# Minibinder changes against pectate trisaccharide-lyase

The binder covered a surface of Thermotoga sp. pectate trisaccharide-lyase made mostly of loops, together with part of a helix. The site mixed hydrophobic side chains, exposed backbone and charged residues.

Target sequence: SLNDKPVGFASVPTADLPEGTVGGLGGEIVFVRTAEELEKYTTAEGKYVIVVDGTIVFEPKREIKVLSDKTIVGINDAKIVGGGLVIKDAQNVIIRNIHFEGFYMEDDPQGKKYDFDYINAENSHHIWIDHCTFVNGNDGAVDIKKYSNYITVSWCKFVDHDKVSLVGSSDKEDPEQAGQAYKVTYHHNYFKNCIQRMPRIRFGMAHVFNNFYSMGLRTGVSGNVFPIYGVASAMGAKVHVEGNYFMGYGAVMAEAGIAFLPTRIMGPVEGYLTLGEGDAKNKFYYCKEPETRPVEEGKPAFDPHEYYDYTLDPVDDVPKIVVDGAGAGKLVFEDLMSSK

Starting 94-residue binder: DKLDSLKDYISPEALKKLKEYYEKHKKLLQAFFKKHFGPEGKFAKGEVTDDDEETPEFKAFNKFVLFLRDDLGLTDEQVFRAIAAAYQQSKAEQ

All structures and binding effects described here were computed with a model, not measured. Each trial changed the running best, initially the starting binder. Changed residues always belong to the binder, and their contact partners to the target.

## Trial 1: G46Q+E47Q+V48L+F80L

In a binder loop, G46 and V48 made backbone hydrogen bonds to target R264, E47 grazed it, and V48 touched I228. On helix 5, F80 lay against target G216, L217, F226, Y249 and M253.

Predicted affinity fell. Q46 added contacts with L261 and E291, but L48 lost its hydrogen bond and L80 kept only L217 and M253. Either loss may have contributed.

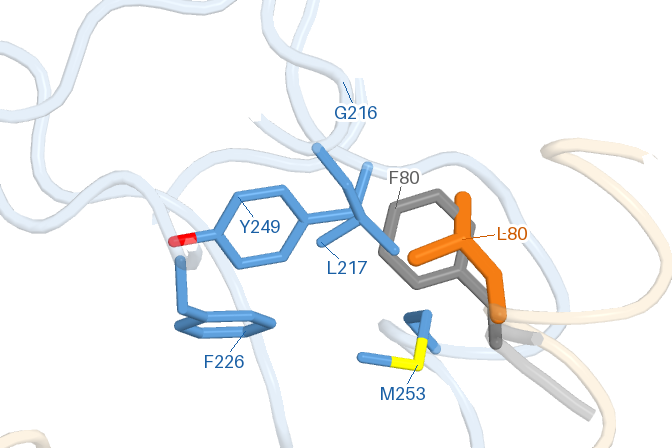
F80L beside target G216, L217, F226, Y249 and M253, with the old side chain gray, the new one orange and target residues blue. Each close-up shows one of several predicted models, with close polar atoms joined by dashes; the text goes by what most predictions agree on, which may be fewer bonds.

## Trial 2: E54D+R69Q

E54 on helix 3 formed a salt bridge with target K112. R69 on helix 4 hydrogen-bonded to the R218 backbone and touched T219.

The calculation favored the pair, which became the running best. Both shorter side chains kept these interactions, so the contacts did not explain the gain.

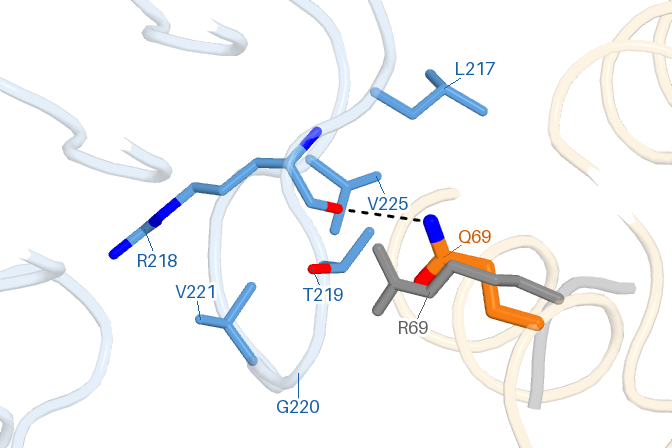
R69Q beside target L217, R218 and T219.

## Trial 3: F80V

The binder's F80 ring sat among target G216, L217, Y249, V252 and M253.

Predicted affinity fell sharply. Valine reached only V252 and M253, probably because it was too short to cover this hydrophobic patch.

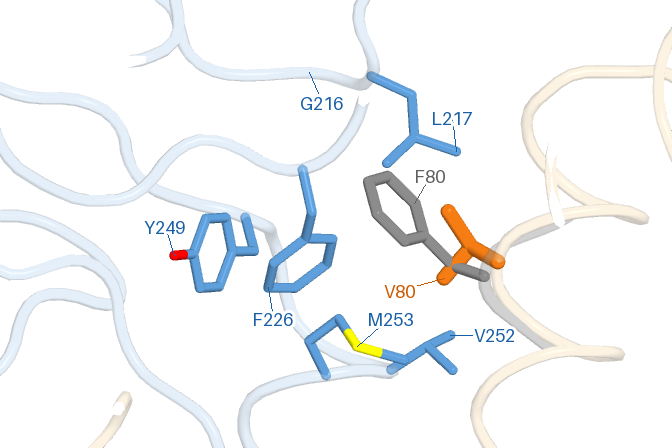
F80V with target L217, Y249, V252 and M253.

## Trial 4: F37W

Binder loop residue F37 rested against target M253 and I258.

The change was predicted to be deleterious. Tryptophan kept I258 but exchanged M253 for F226, suggesting that the larger ring fitted less well.

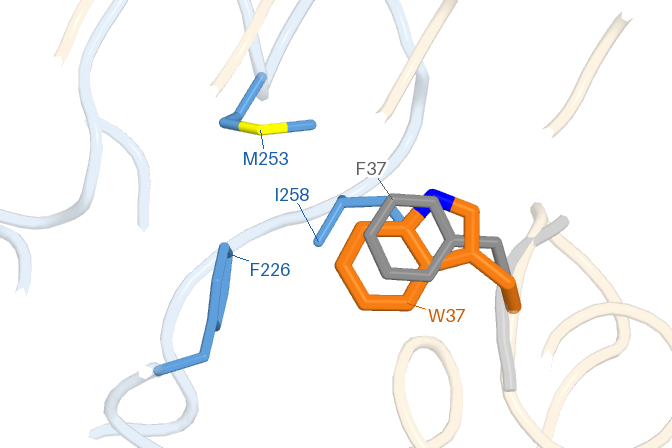
F37W near target F226, M253 and I258.

## Trial 5: A44W

A44, in the binder loop, made a backbone hydrogen bond to target K288.

Tryptophan was disfavored by the calculation. It touched G257, I258 and A259 but lost the K288 contact, perhaps because its bulk displaced the loop.

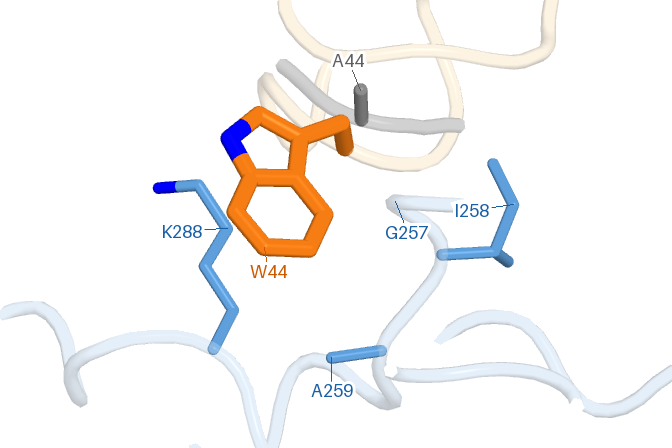
A44W beside target G257, I258, A259 and K288.

## Trial 6: H25N+E53F+F61M+Q69K

H25 on helix 2 had no stable target contact. E53 on helix 3 hydrogen-bonded to target N224 and touched Q110 and K112, close to the like-charged D162. On helix 4, F61 touched F226, while Q69 met T219 and the R218 backbone.

Together, the changes lowered predicted affinity. F53 touched I195, N224 and I228, and M61 kept F226, but positions 53 and 69 lost their hydrogen bonds, a possible cause.

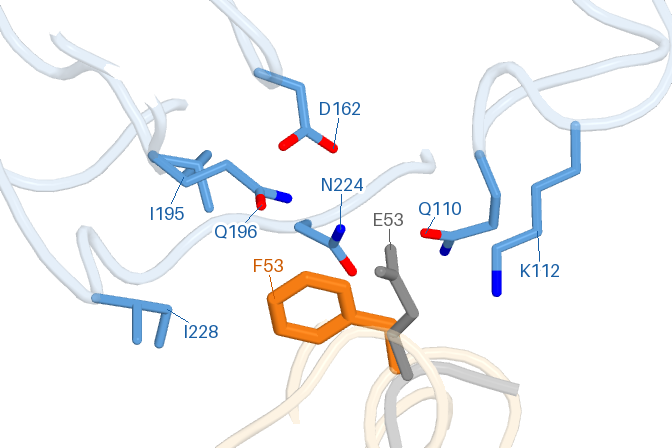
E53F among target K112, D162, I195, N224 and I228.

## Trial 7: D76N

D76 on helix 5 only brushed target G216 and L217.

The change was predicted to be neutral and was not kept. Asparagine still grazed L217, suggesting that the charge mattered little here.

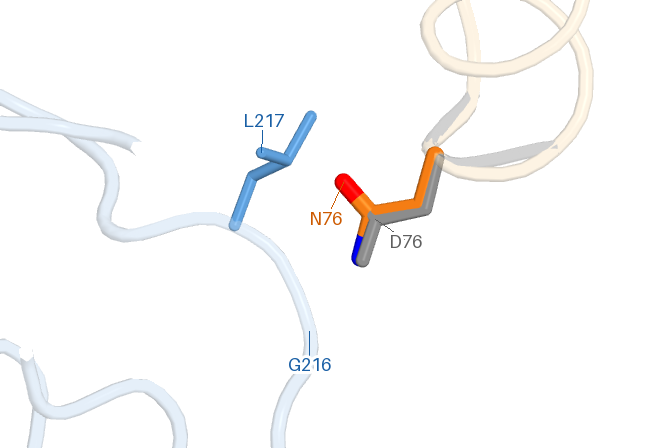
D76N near target G216 and L217.

## Trial 8: A44N

Binder A44 met target K288 through a backbone hydrogen bond.

Predicted affinity rose, and N44 joined the running best. Asparagine kept that bond and added another to the G257 backbone. Its small amide probably suited the exposed backbone without crowding the loop.

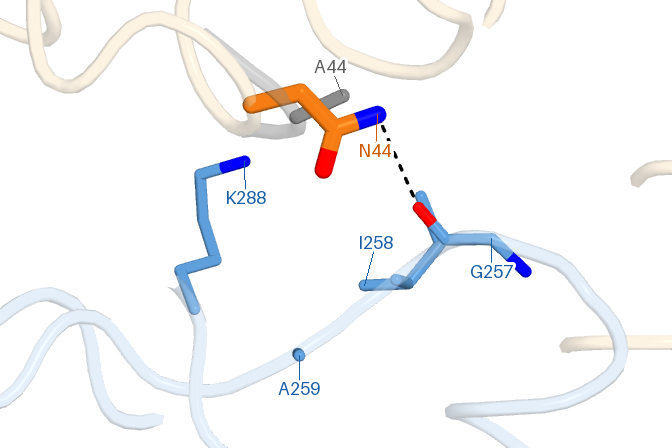
A44N with target G257 and K288.

## Trial 9: D76E

Binder D76 made only glancing contact with target L217.

Glutamate was predicted to be tolerated, and the running best stayed unchanged. The longer side chain hydrogen-bonded to the L217 backbone, a gain perhaps offset by the cost of immobilizing it.

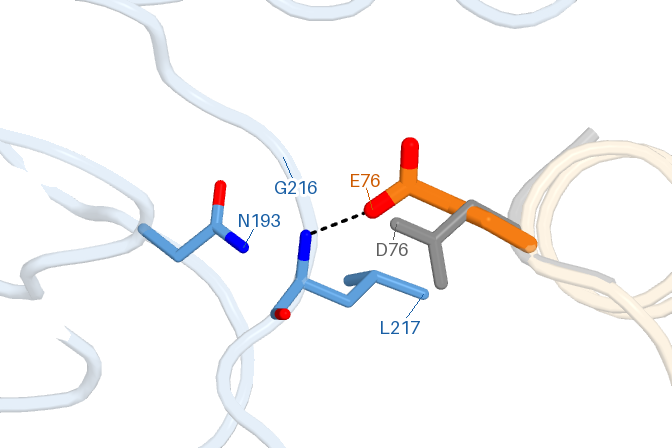
D76E near target N193, G216 and L217.

## Trial 10: N44G+E47Q+D54K+Q69R

Binder N44 hydrogen-bonded to target G257 and K288, E47 grazed R264, D54 paired with K112, and Q69 bonded to the R218 backbone.

The set was predicted to be severely damaging. R69 bonded to the L217 backbone instead, G44 lost its hydrogen bonds, and K54 had no stable contact. Charge reversal beside target K112 was a plausible cause, but was not tested alone.

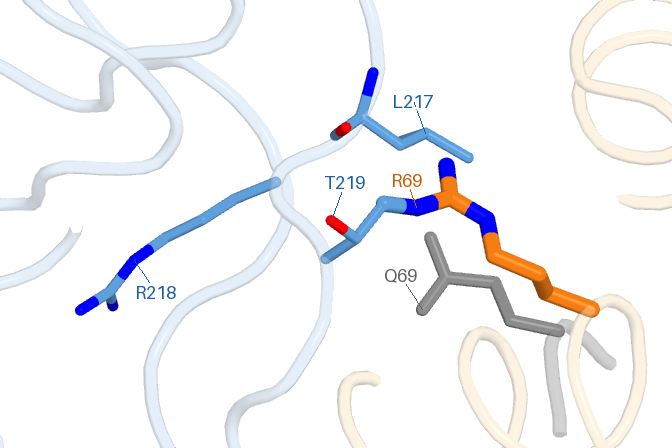
Q69R beside target L217, R218 and T219.

## Trial 11: F37M+E47R+F58I+L66V

Binder F37 touched target M253 and I258, and E47 brushed R264. On helix 4, F58 grazed N224 and I228, and L66 rested on S222.

The calculation strongly disfavored the combination. M37 traded M253 for F226, R47 had no lasting contact, and I58 and V66 only skimmed the target. Smaller hydrophobic side chains may have loosened both the interface and the binder's own packing.

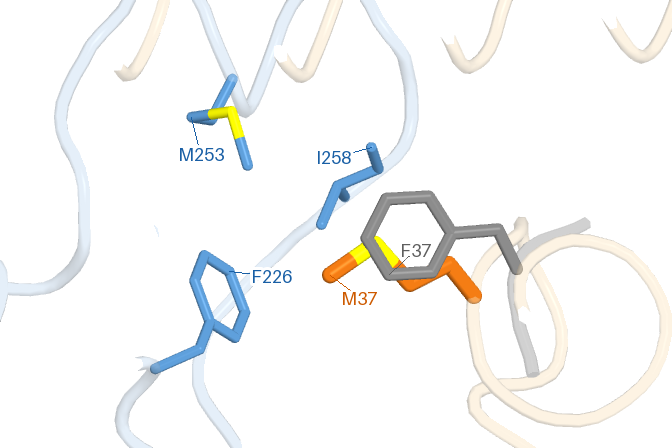
F37M with target F226, M253 and I258.

## Trial 12: F37L+E47Y+D50G+F80L

Binder F37 and F80 both touched the hydrophobic surface around target M253, and E47 grazed R264. D50 on helix 3 made a salt bridge with R197 and a backbone hydrogen bond to K112.

A large fall in predicted affinity followed. Y47 gained a backbone bond to R264, but G50 lost the salt bridge, L37 kept only I258, and L80 only L217 and M253. These losses probably added up.

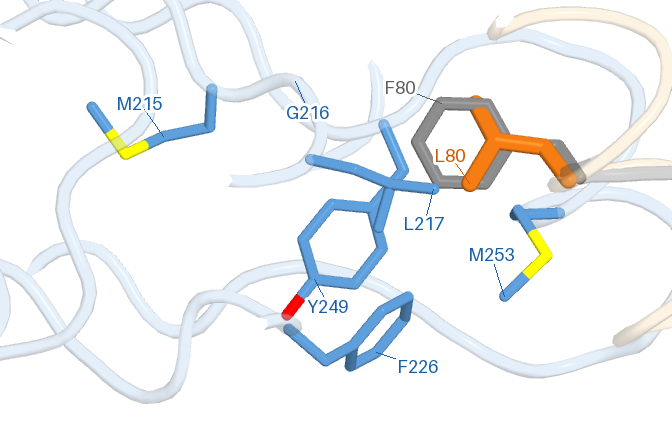
F80L among target L217, F226, Y249 and M253.

## Trial 13: V48Y

Binder V48 lay against target I228 and bonded through its backbone to R264.

Predicted affinity was about the same, so valine stayed. Tyrosine preserved both interactions, suggesting room for a larger side chain. Binder E53 meanwhile exchanged a hydrogen bond to Q196 for a salt bridge with K112.

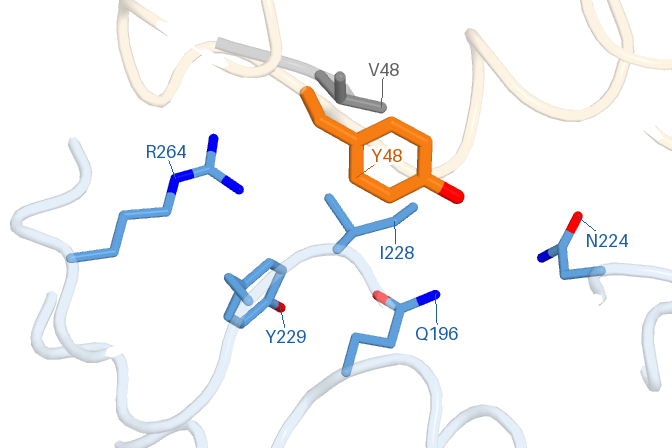
V48Y beside target I228 and R264.

## Trial 14: N44D+N62E+F80L+I83L

Binder N44 bonded to target G257 and K288, while N62 on helix 4 touched G223 and hydrogen-bonded to N224. On helix 5, F80 and I83 shared contacts with F226 and M253.

The changes were predicted to be highly deleterious. The binder could not be placed reliably, so no contacts were available to explain the result. Every earlier set containing F80L had also been disfavored, making it one suspect.

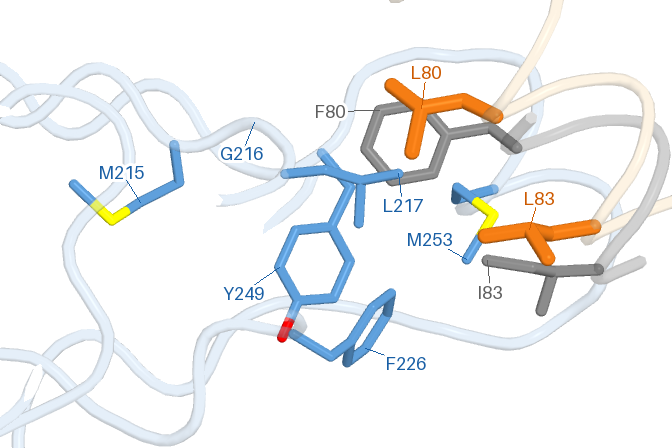
F80L+I83L with target L217, F226, Y249 and M253.

## Trial 15: F80Y

Binder F80 contacted target G216, L217, F226, Y249 and M253.

With tyrosine, predicted affinity fell. The ring gained V252 but lost G216 and F226. Accommodating a hydroxyl in this largely nonpolar patch may have shifted it.

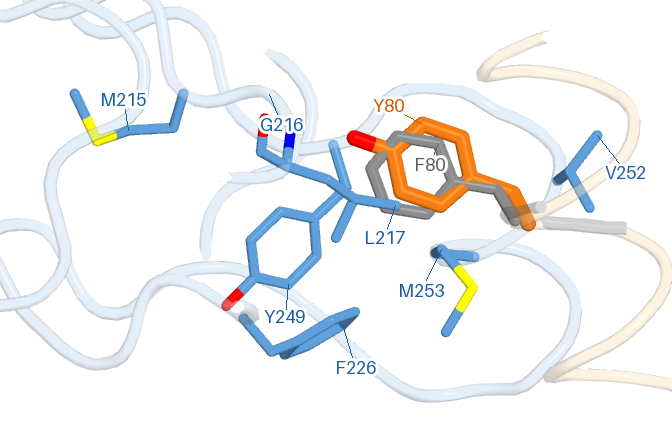
F80Y among target G216, L217, F226, Y249, V252 and M253.

## Trial 16: N44A+V48Y+D76E+Q88L

Binder N44 bonded to target G257 and K288, and V48 met I228 and R264. On helix 5, D76 grazed L217 and Q88 brushed A256.

The set was predicted to be beneficial and became the running best. A44 touched K288 without the hydrogen bonds, Y48 kept valine's contacts, E76 bonded to the L217 backbone, and L88 settled against A256. Alone, V48Y and D76E had been neutral and asparagine had been favored over alanine at 44. The gain may therefore have come from leucine's nonpolar contact or from the changes acting together.

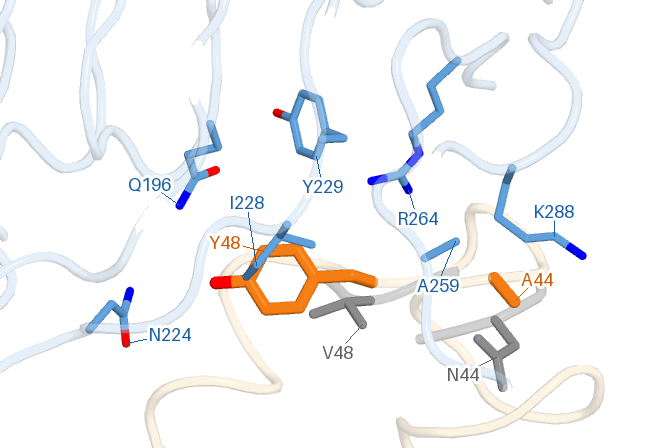
V48Y+N44A near target I228, R264 and K288.

## Trial 17: F43V+D50F+D54E+Q69K

Binder loop residue F43 lay against target F226 and I228. D50 and D54 formed salt bridges with R197 and K112, respectively, and Q69 bonded to the R218 backbone.

Predicted affinity fell steeply. E54 and K69 kept those interactions, but V43 lost the ring's contacts, and F50 gave up the salt bridge while touching Q110, K112 and K163. The losses at 43 and 50 were the likelier causes, though neither was isolated.

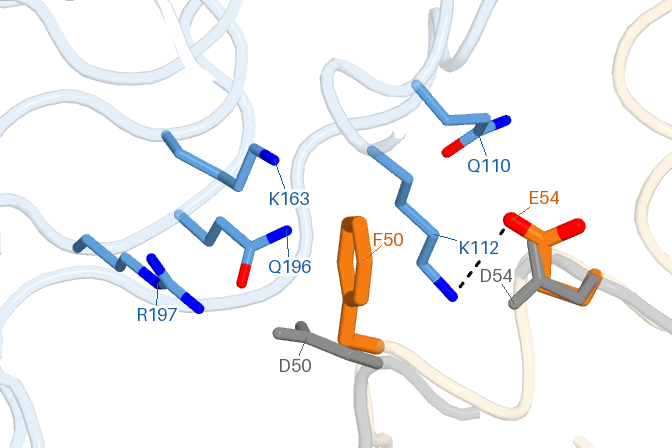
D50F+D54E beside target Q110, K112, K163 and R197.

## The final design

The overall best came from trial 16. It carried V48Y+E54D+R69Q+D76E+Q88L, with a confidently modelled interface and far higher predicted affinity than the start.

Final sequence: DKLDSLKDYISPEALKKLKEYYEKHKKLLQAFFKKHFGPEGKFAKGEYTDDDEDTPEFKAFNKFVLFLQDDLGLTEEQVFRAIAAAYLQSKAEQ

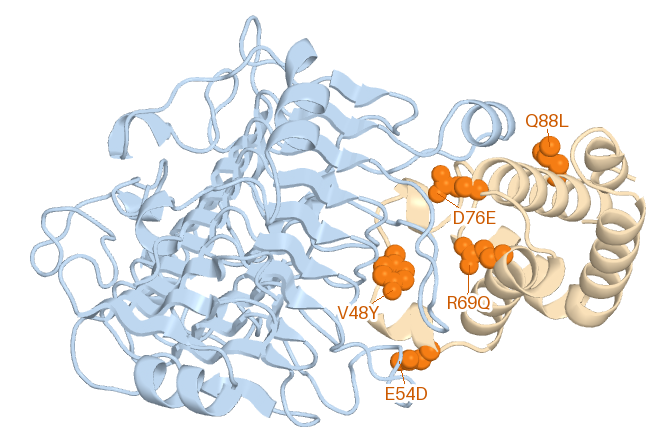
The whole final complex, with the target pale blue, the binder pale orange and side chains that differ from the start as orange spheres.

## What this target wants from a binder

The predictions favored phenylalanine at binder positions 80 and 37, covering the hydrophobic surface formed by target L217, F226, Y249, M253 and I258. Binder F43, F61 and I83 extended that cover, though none was changed alone. Position 48 accepted valine or tyrosine, and position 44 suited alanine or, in direct comparison, preferably asparagine.

Around this core, the favored designs kept acidic residues at binder positions 50, 53 and 54, facing target R197, K163 and K112. Binder N62, Q69 and E76 supplied hydrogen bonds to a target loop, and L88 met target A256, although their individual benefits were not established.

The calculation disfavored valine or tyrosine at 80 and tryptophan at 37 or 44. On the weaker evidence of combined changes, it also argued against shrinking the interface phenylalanines or removing or reversing the negative charges on helix 3.